A tyrosine on a helix of the target sits among leucines and methionines in the site considered here. The target is the C-terminal region of a transcriptional regulatory protein from Bacillota, and the binder is a helical minibinder of 93 residues. All structures and binding outcomes below are computed predictions, and none is measured in an experiment.

Target sequence: MTFKEYDLLLFFVHNKEQALSRKIILDGVWGYDYYGDLRTVDTHVKRLRQKLSKMGEQIKTVRGLGYRFEVKK

Starting binder sequence: MSEEELLRKYGDSAKETIAKILFVVGSEEADEAVRDFERLFRRLKRADSLGSRASIMREVLETMDKYPELAEHLAEQREEAEEALRELEEAAQ

A model of the two together, with the target as the first chain:
Amino acid sequence: MTFKEYDLLLFFVHNKEQALSRKIILDGVWGYDYYGDLRTVDTHVKRLRQKLSKMGEQIKTVRGLGYRFEVKK
Amino acid sequence: MSEEELLRKYGDSAKETIAKILFVVGSEEADEAVRDFERLFRRLKRADSLGSRASIMREVLETMDKYPELAEHLAEQREEAEEALRELEEAAQ
């Protein structure tokens, strides 16, 4: 798991149940002064989901927006 | 195997274990536990020896004991942490 993947995991943990846009995730994990492609978020979420195995299913895709970390009761 | 290779090998395993713990305790909305394990994770990222990494993993196990209500949710991660600690201690000999 890379340093950025850990930062992404922590961002989700601190923003549970929130539908987060790719832009919000990019700014929060890479910084407001990062001008990279929004697809960078998708790539890292894919890698994070894979490394979390079954737990990665709690990171839900919100079509047309981004992602949401859903906690189970 | 060089010490650098050993540090990379066992450092990655330990980091991954704590990351999974963070996801589990975050899922259980245990905010105090999130803070405790996040602090340990950041320390592990900066650790530069097998001994310091082993010490941090021992603290991970002790920190789990602070939250017995989470023991069932963390059972798999506890086993992983115990194995990571054994590997670090063996590599440090």
């Amino acid at each position: 798991m890379t340093f950025k993947e850990y930062d992404l995991l922590l961002f989700f943990v601190h923003n549970k149940e929130q539908a987060l846009s790719r832009k919000i995730i990019l700014d929060g994990v890479w910084g407001y002064d990062y001008y990279g492609d929004l697809r960078t978020v998708d790539t890292h979420v894919k890698r994070l989901r894979q490394k979390l195995s079954k737990m990665g299913e709690q990171i839900k895709t919100v079509r047309g927006l981004g992602y949401r970390f859903e906690v189970k009761k | 195997m060089s010490e650098e290779e050993l540090l990379r090998k066992y450092g990655d395993s330990a980091k991954e274990t704590i990351a999974k713990i963070l996801f589990v305790v975050g899922s259980e909305e245990a905010d105090e536990a999130v803070r405790d394990f996040e602090r340990l994770f950041r320390r592990l990222k900066r650790a530069d020896s097998l001994g310091s990494r082993a010490s941090i993993m021992r603290e991970v196990l002790e920190t789990m004991d602070k939250y017995p209500e989470l023991a069932e949710h963390l059972a798999e991660q506890r086993e992983e942490a115990e194995e990571a600690l054994r590997e670090l201690e063996e590599a440090a000999q």

At the start, the binder's first helix lies against that tyrosine, Y6, and rests its own F23 among target L9, L52, M55, Q58, I59 and F69. Its second helix meets target F3, Y6, L10, V13, H14 and K16. Every replacement is made in the binder, on the best design so far.

Is there reason to worry that L88->V will spoil binding?

Result: No, predicted binding stays about the same. Position 88 lies in the binder's fourth helix, where neither leucine nor the smaller valine keeps any lasting contact with the target. The starting design is retained.

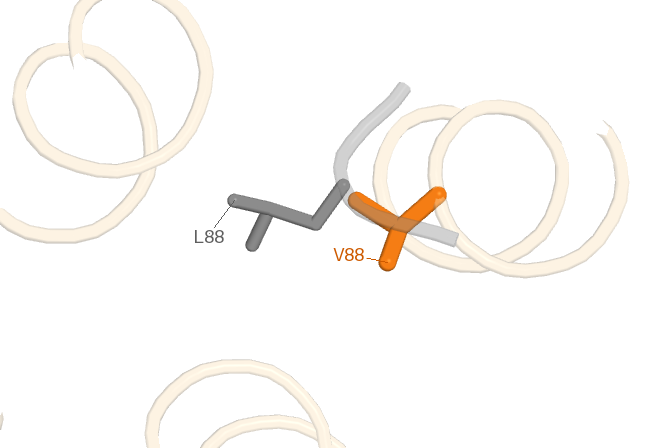
L88->V, with the old side chain gray and the new one orange; target residues, blue in close-ups, are too distant to be drawn here. The close-ups each come from a single predicted structure, whose polar contacts are dashed; the description keeps to bonds found in a majority of the models.

Would the A19->D variant bind better or worse than the best design so far?

Result: Far worse, by prediction. In the first helix, A19 nestles against target M1 and Y6, whereas the aspartate variant cannot be placed reliably on the target. Burying a charge in these largely nonpolar surroundings is probably costly. Alanine stays.

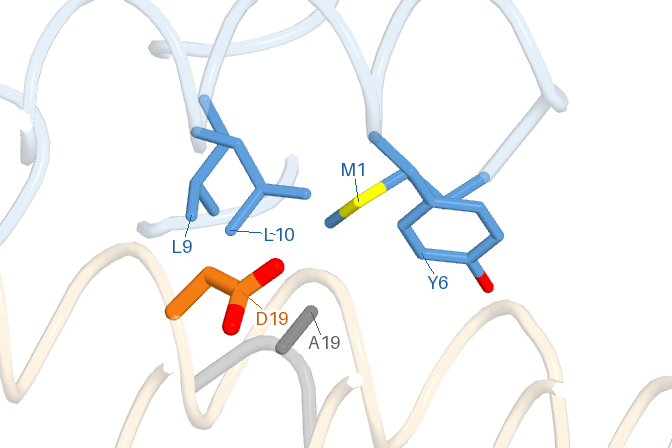
A19->D, laid onto the earlier design's pose, with target M1, Y6, L9 and L10.

True or false: with E29->Q, the binder no longer binds as well as the best design so far.

Result: False; it is predicted to bind better. This loop residue still touches target K16 and now reaches V71 too. Nearby, binder S27 gains contact with target F69 and a hydrogen bond between its backbone and that of target K72. A neutral amide may let the loop settle closer than a charged group does. Q29 is carried forward.

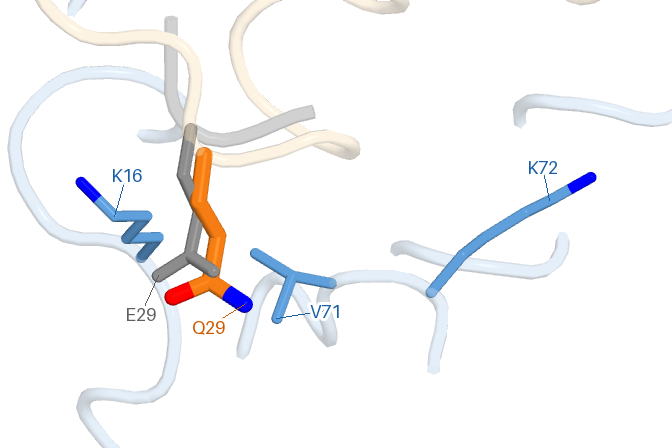
E29->Q with target K16, V71 and K72.

Does E16->F compromise recognition of the target?

Result: Yes, modelled recognition is poorer. In the best design so far, E16 of the first helix only grazes target M1, Y6 and K51. Phenylalanine lies against M1 and K51 and makes a backbone hydrogen bond to Y6, but binder S27 loses touch with target F69. The local gain may come at the expense of fit elsewhere, and E16 stays.

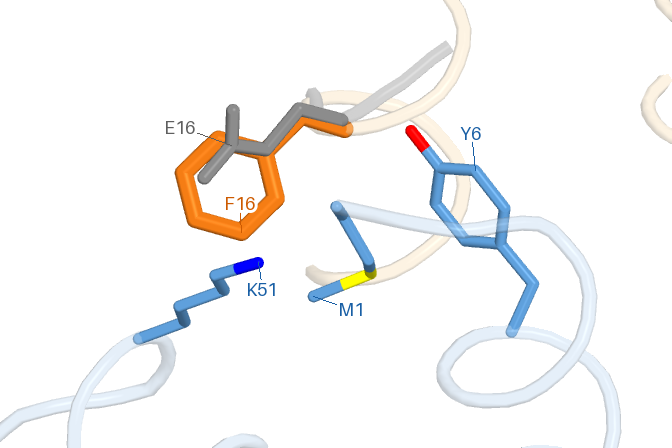
E16->F with target M1, Y6 and K51.

How does K15->M rate as a change to binding?

Result: Beneficial, according to the prediction. Both side chains lean on target Y6 from the first helix, so the contacts alone do not explain the gain. Uncharged methionine may simply suit the aromatic ring better. M15 joins Q29 in the best design so far.

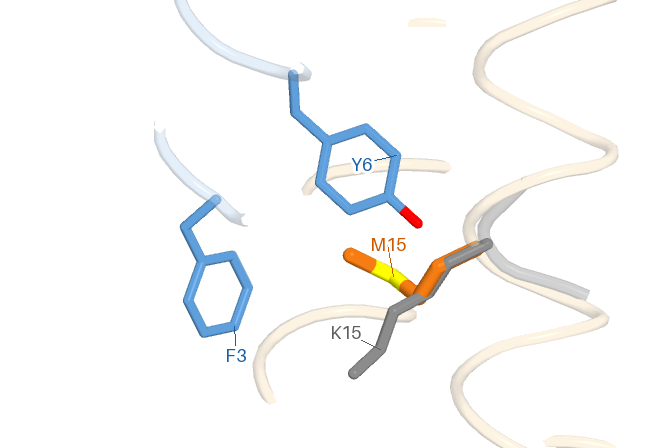
K15->M with target F3 and Y6.

Should A19->W raise concern about binding?

Result: Yes, binding is predicted to worsen greatly. Alanine here touches target Y6, while tryptophan also reaches M1, L9 and L52. However, binder E16 loses its backbone hydrogen bond to Y6, and binder K20 and F23 part from target M55 and I59, respectively. The large ring seems to wedge the first helix out of place, so alanine is kept.

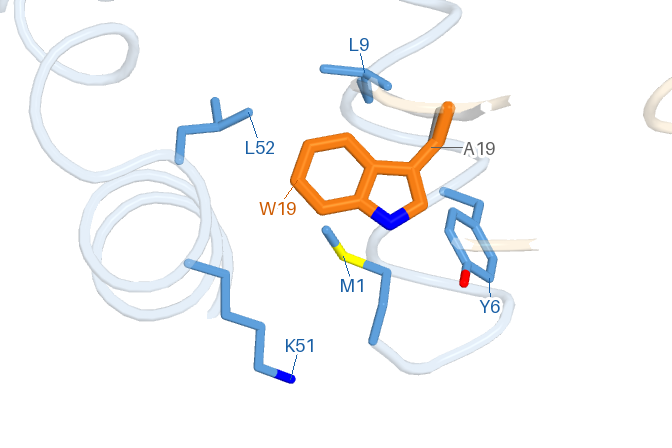
A19->W with target M1, Y6, L9, K51 and L52.

Would the E28->F variant bind the target more or less tightly than the best design so far?

Result: Much less tightly, as computed. At the end of the first helix, E28 forms a salt bridge with target K72, whereas phenylalanine can only rest against that lysine. Binder S27 also loses target F69, and binder Q29 loses a hydrogen bond to the K72 backbone. The charge pair probably steadies this whole stretch, and E28 remains.

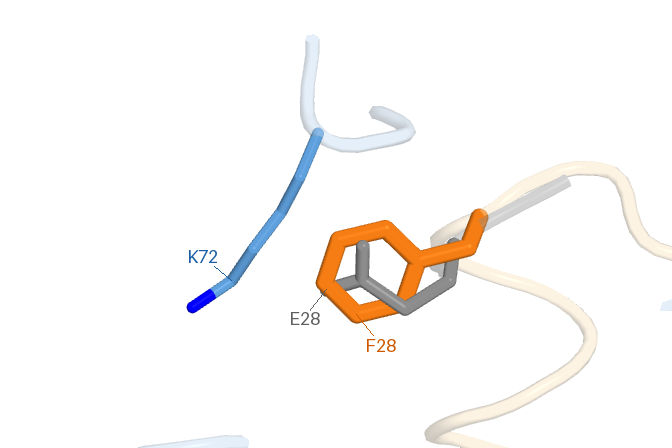
E28->F with target K72.

True or false: V34->N weakens binding relative to the best design so far.

Result: True, it is expected to bind less well. V34 in the second helix sits against target V13, which asparagine scarcely brushes. A polar amide is likely a poor partner for that nonpolar side chain. A salt bridge appears between binder K45 and target D7 but does not make up the difference, so valine stays.

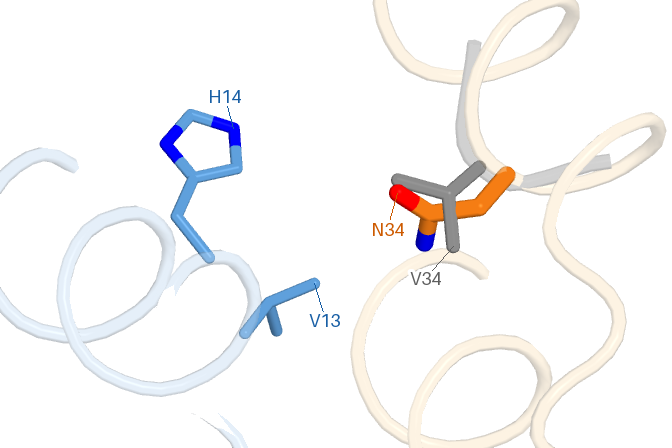
V34->N with target V13 and H14.

Does K45->R impair recognition of the target?

Result: No, predicted recognition improves. Arginine preserves this second-helix position's contact with target F3 and adds a salt bridge to target D7. Its longer reach and broad charged group plausibly make it easier to serve both partners. R45 is carried forward with M15 and Q29.

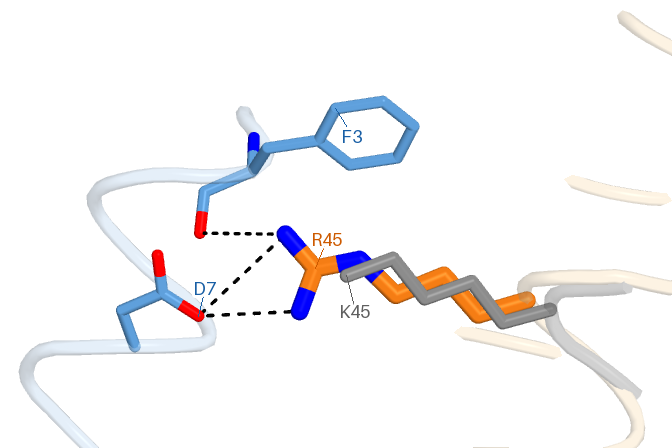
K45->R with target F3 and D7.

How should F41->D be rated for its effect on binding?

Result: Very harmful, in the prediction. From the second helix, F41 covers target Y6 and L10. Aspartate touches Y6 and hydrogen bonds to it, but gives up L10, as does binder E38. Binder M15 shifts from target Y6 to F3, while binder A19 and R45 pick up target M1 and Y6, respectively. These new contacts apparently cannot substitute for a broad nonpolar ring. F41 is retained.

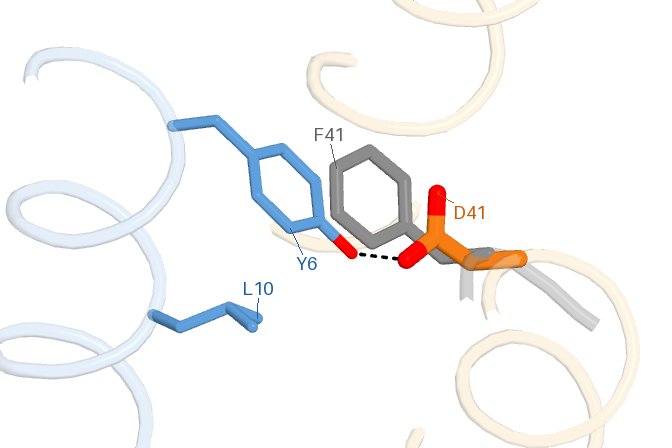
F41->D with target Y6 and L10.

Is K20->S a cause for worry about binding?

Result: Yes, binding is predicted to weaken. K20 in the first helix lies along target M55, which serine hardly reaches. Lysine's long hydrocarbon stem is probably what counts beside the methionine. K20 stays.

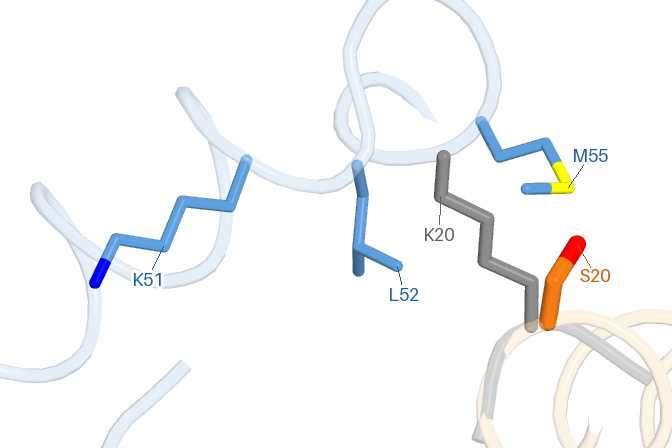
K20->S with target K51, L52 and M55.

Would the V34->R variant hold the target better or worse than the best design so far?

Result: Worse, as modelled. Arginine maintains valine's contact with target V13, but binder L22 comes away from target L10. Taken with the asparagine trial, this suggests that a compact nonpolar side chain fits best here, and valine is kept.

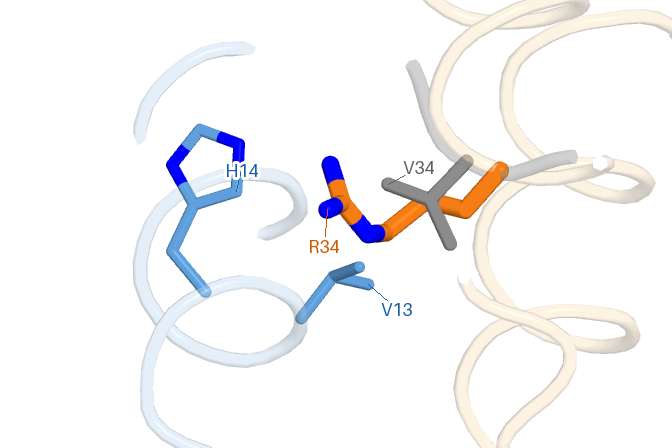
V34->R with target V13 and H14.

True or false: with K66->R, binding falls short of the best design so far.

Result: False; it is predicted to bind about as well. Position 66 is in the binder's third helix, and neither positively charged side chain engages the target consistently. The replacement is not adopted.

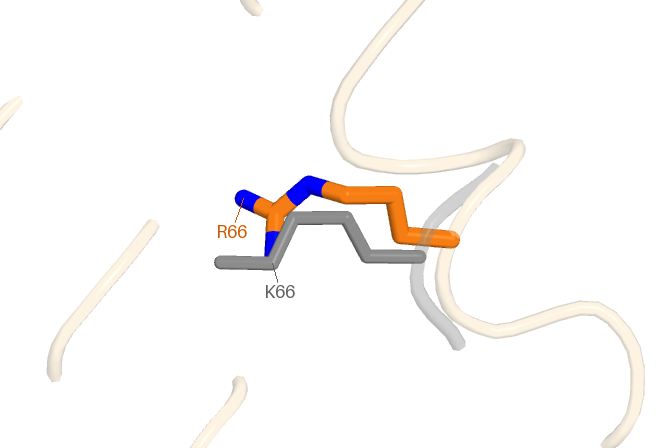
K66->R, with no target residue near enough to be drawn.

Is recognition of the target compromised by E16->R?

Result: Yes, computed recognition declines. Glutamate and arginine both make a backbone hydrogen bond to target Y6 in this comparison, so the contacts leave the loss unexplained. Since phenylalanine also fares worse, a negative charge near target K51 may help, although no salt bridge is seen. E16 remains.

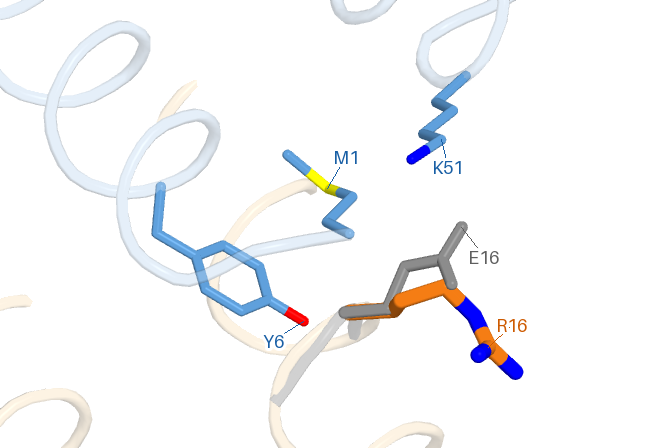
E16->R with target M1, Y6 and K51.

What rating does D31->W earn as a change to binding?

Result: Severely harmful, by prediction. Early in the second helix, D31 forms a salt bridge with target K16. With tryptophan, no dependable bound arrangement emerges. The lost charge pair, the added bulk or both could be responsible. Aspartate stays.

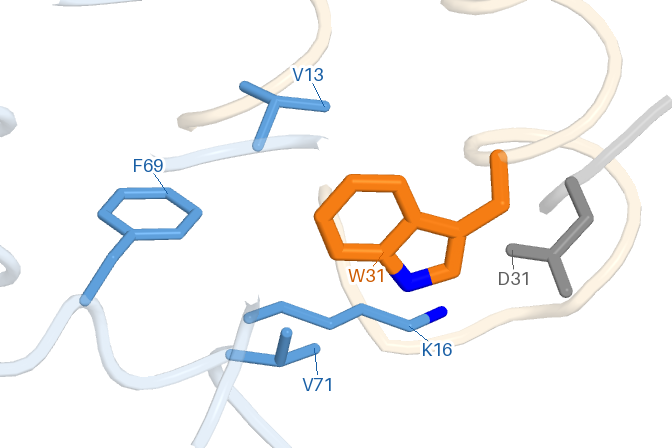
D31->W with target V13, K16, F69 and V71.

Should one worry that R45->L will damage binding?

Result: Yes, binding is expected to worsen. Leucine still meets target F3 but cannot form arginine's salt bridge with target D7. This supports the inference that the bridge underlies arginine's advantage over lysine as well. R45 is kept.

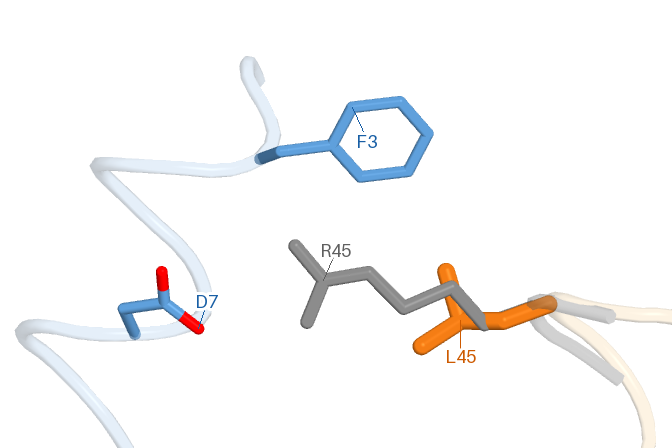
R45->L with target F3 and D7.

The best design overall carries K15->M/E29->Q/K45->R. It is predicted to bind far better than the starting design, and its interface is modelled with confidence.

Final binder sequence: MSEEELLRKYGDSAMETIAKILFVVGSEQADEAVRDFERLFRRLRRADSLGSRASIMREVLETMDKYPELAEHLAEQREEAEEALRELEEAAQ

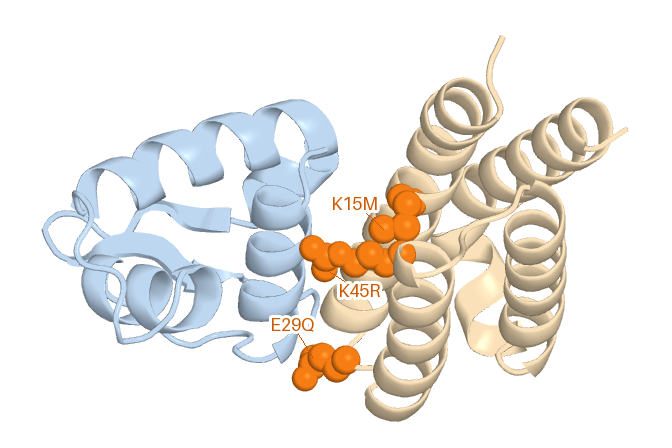
The whole final complex, with the target pale blue, the binder pale orange and the side chains that differ from the start shown as orange spheres.

The predictions favor a binder that covers target Y6 and L10 with nonpolar side chains: methionine at 15, a small alanine at 19 and an aromatic ring at 41. They also favor compact valine at 34 against target V13 and a long side chain at 20 against target M55. Binder L22 and F23 add to this nonpolar face, although no trial tests them directly.

Around that face, the predictions favor matched charges, with binder E28 opposite target K72, binder D31 opposite target K16 and binder R45 opposite target D7. Neutral glutamine is preferred at loop position 29, and glutamate over phenylalanine or arginine at 16. The changes to avoid are bulk or negative charge at 19, polar replacements at 34 and 41, a short side chain at 20, and trading any of the salt bridges for a hydrophobic residue.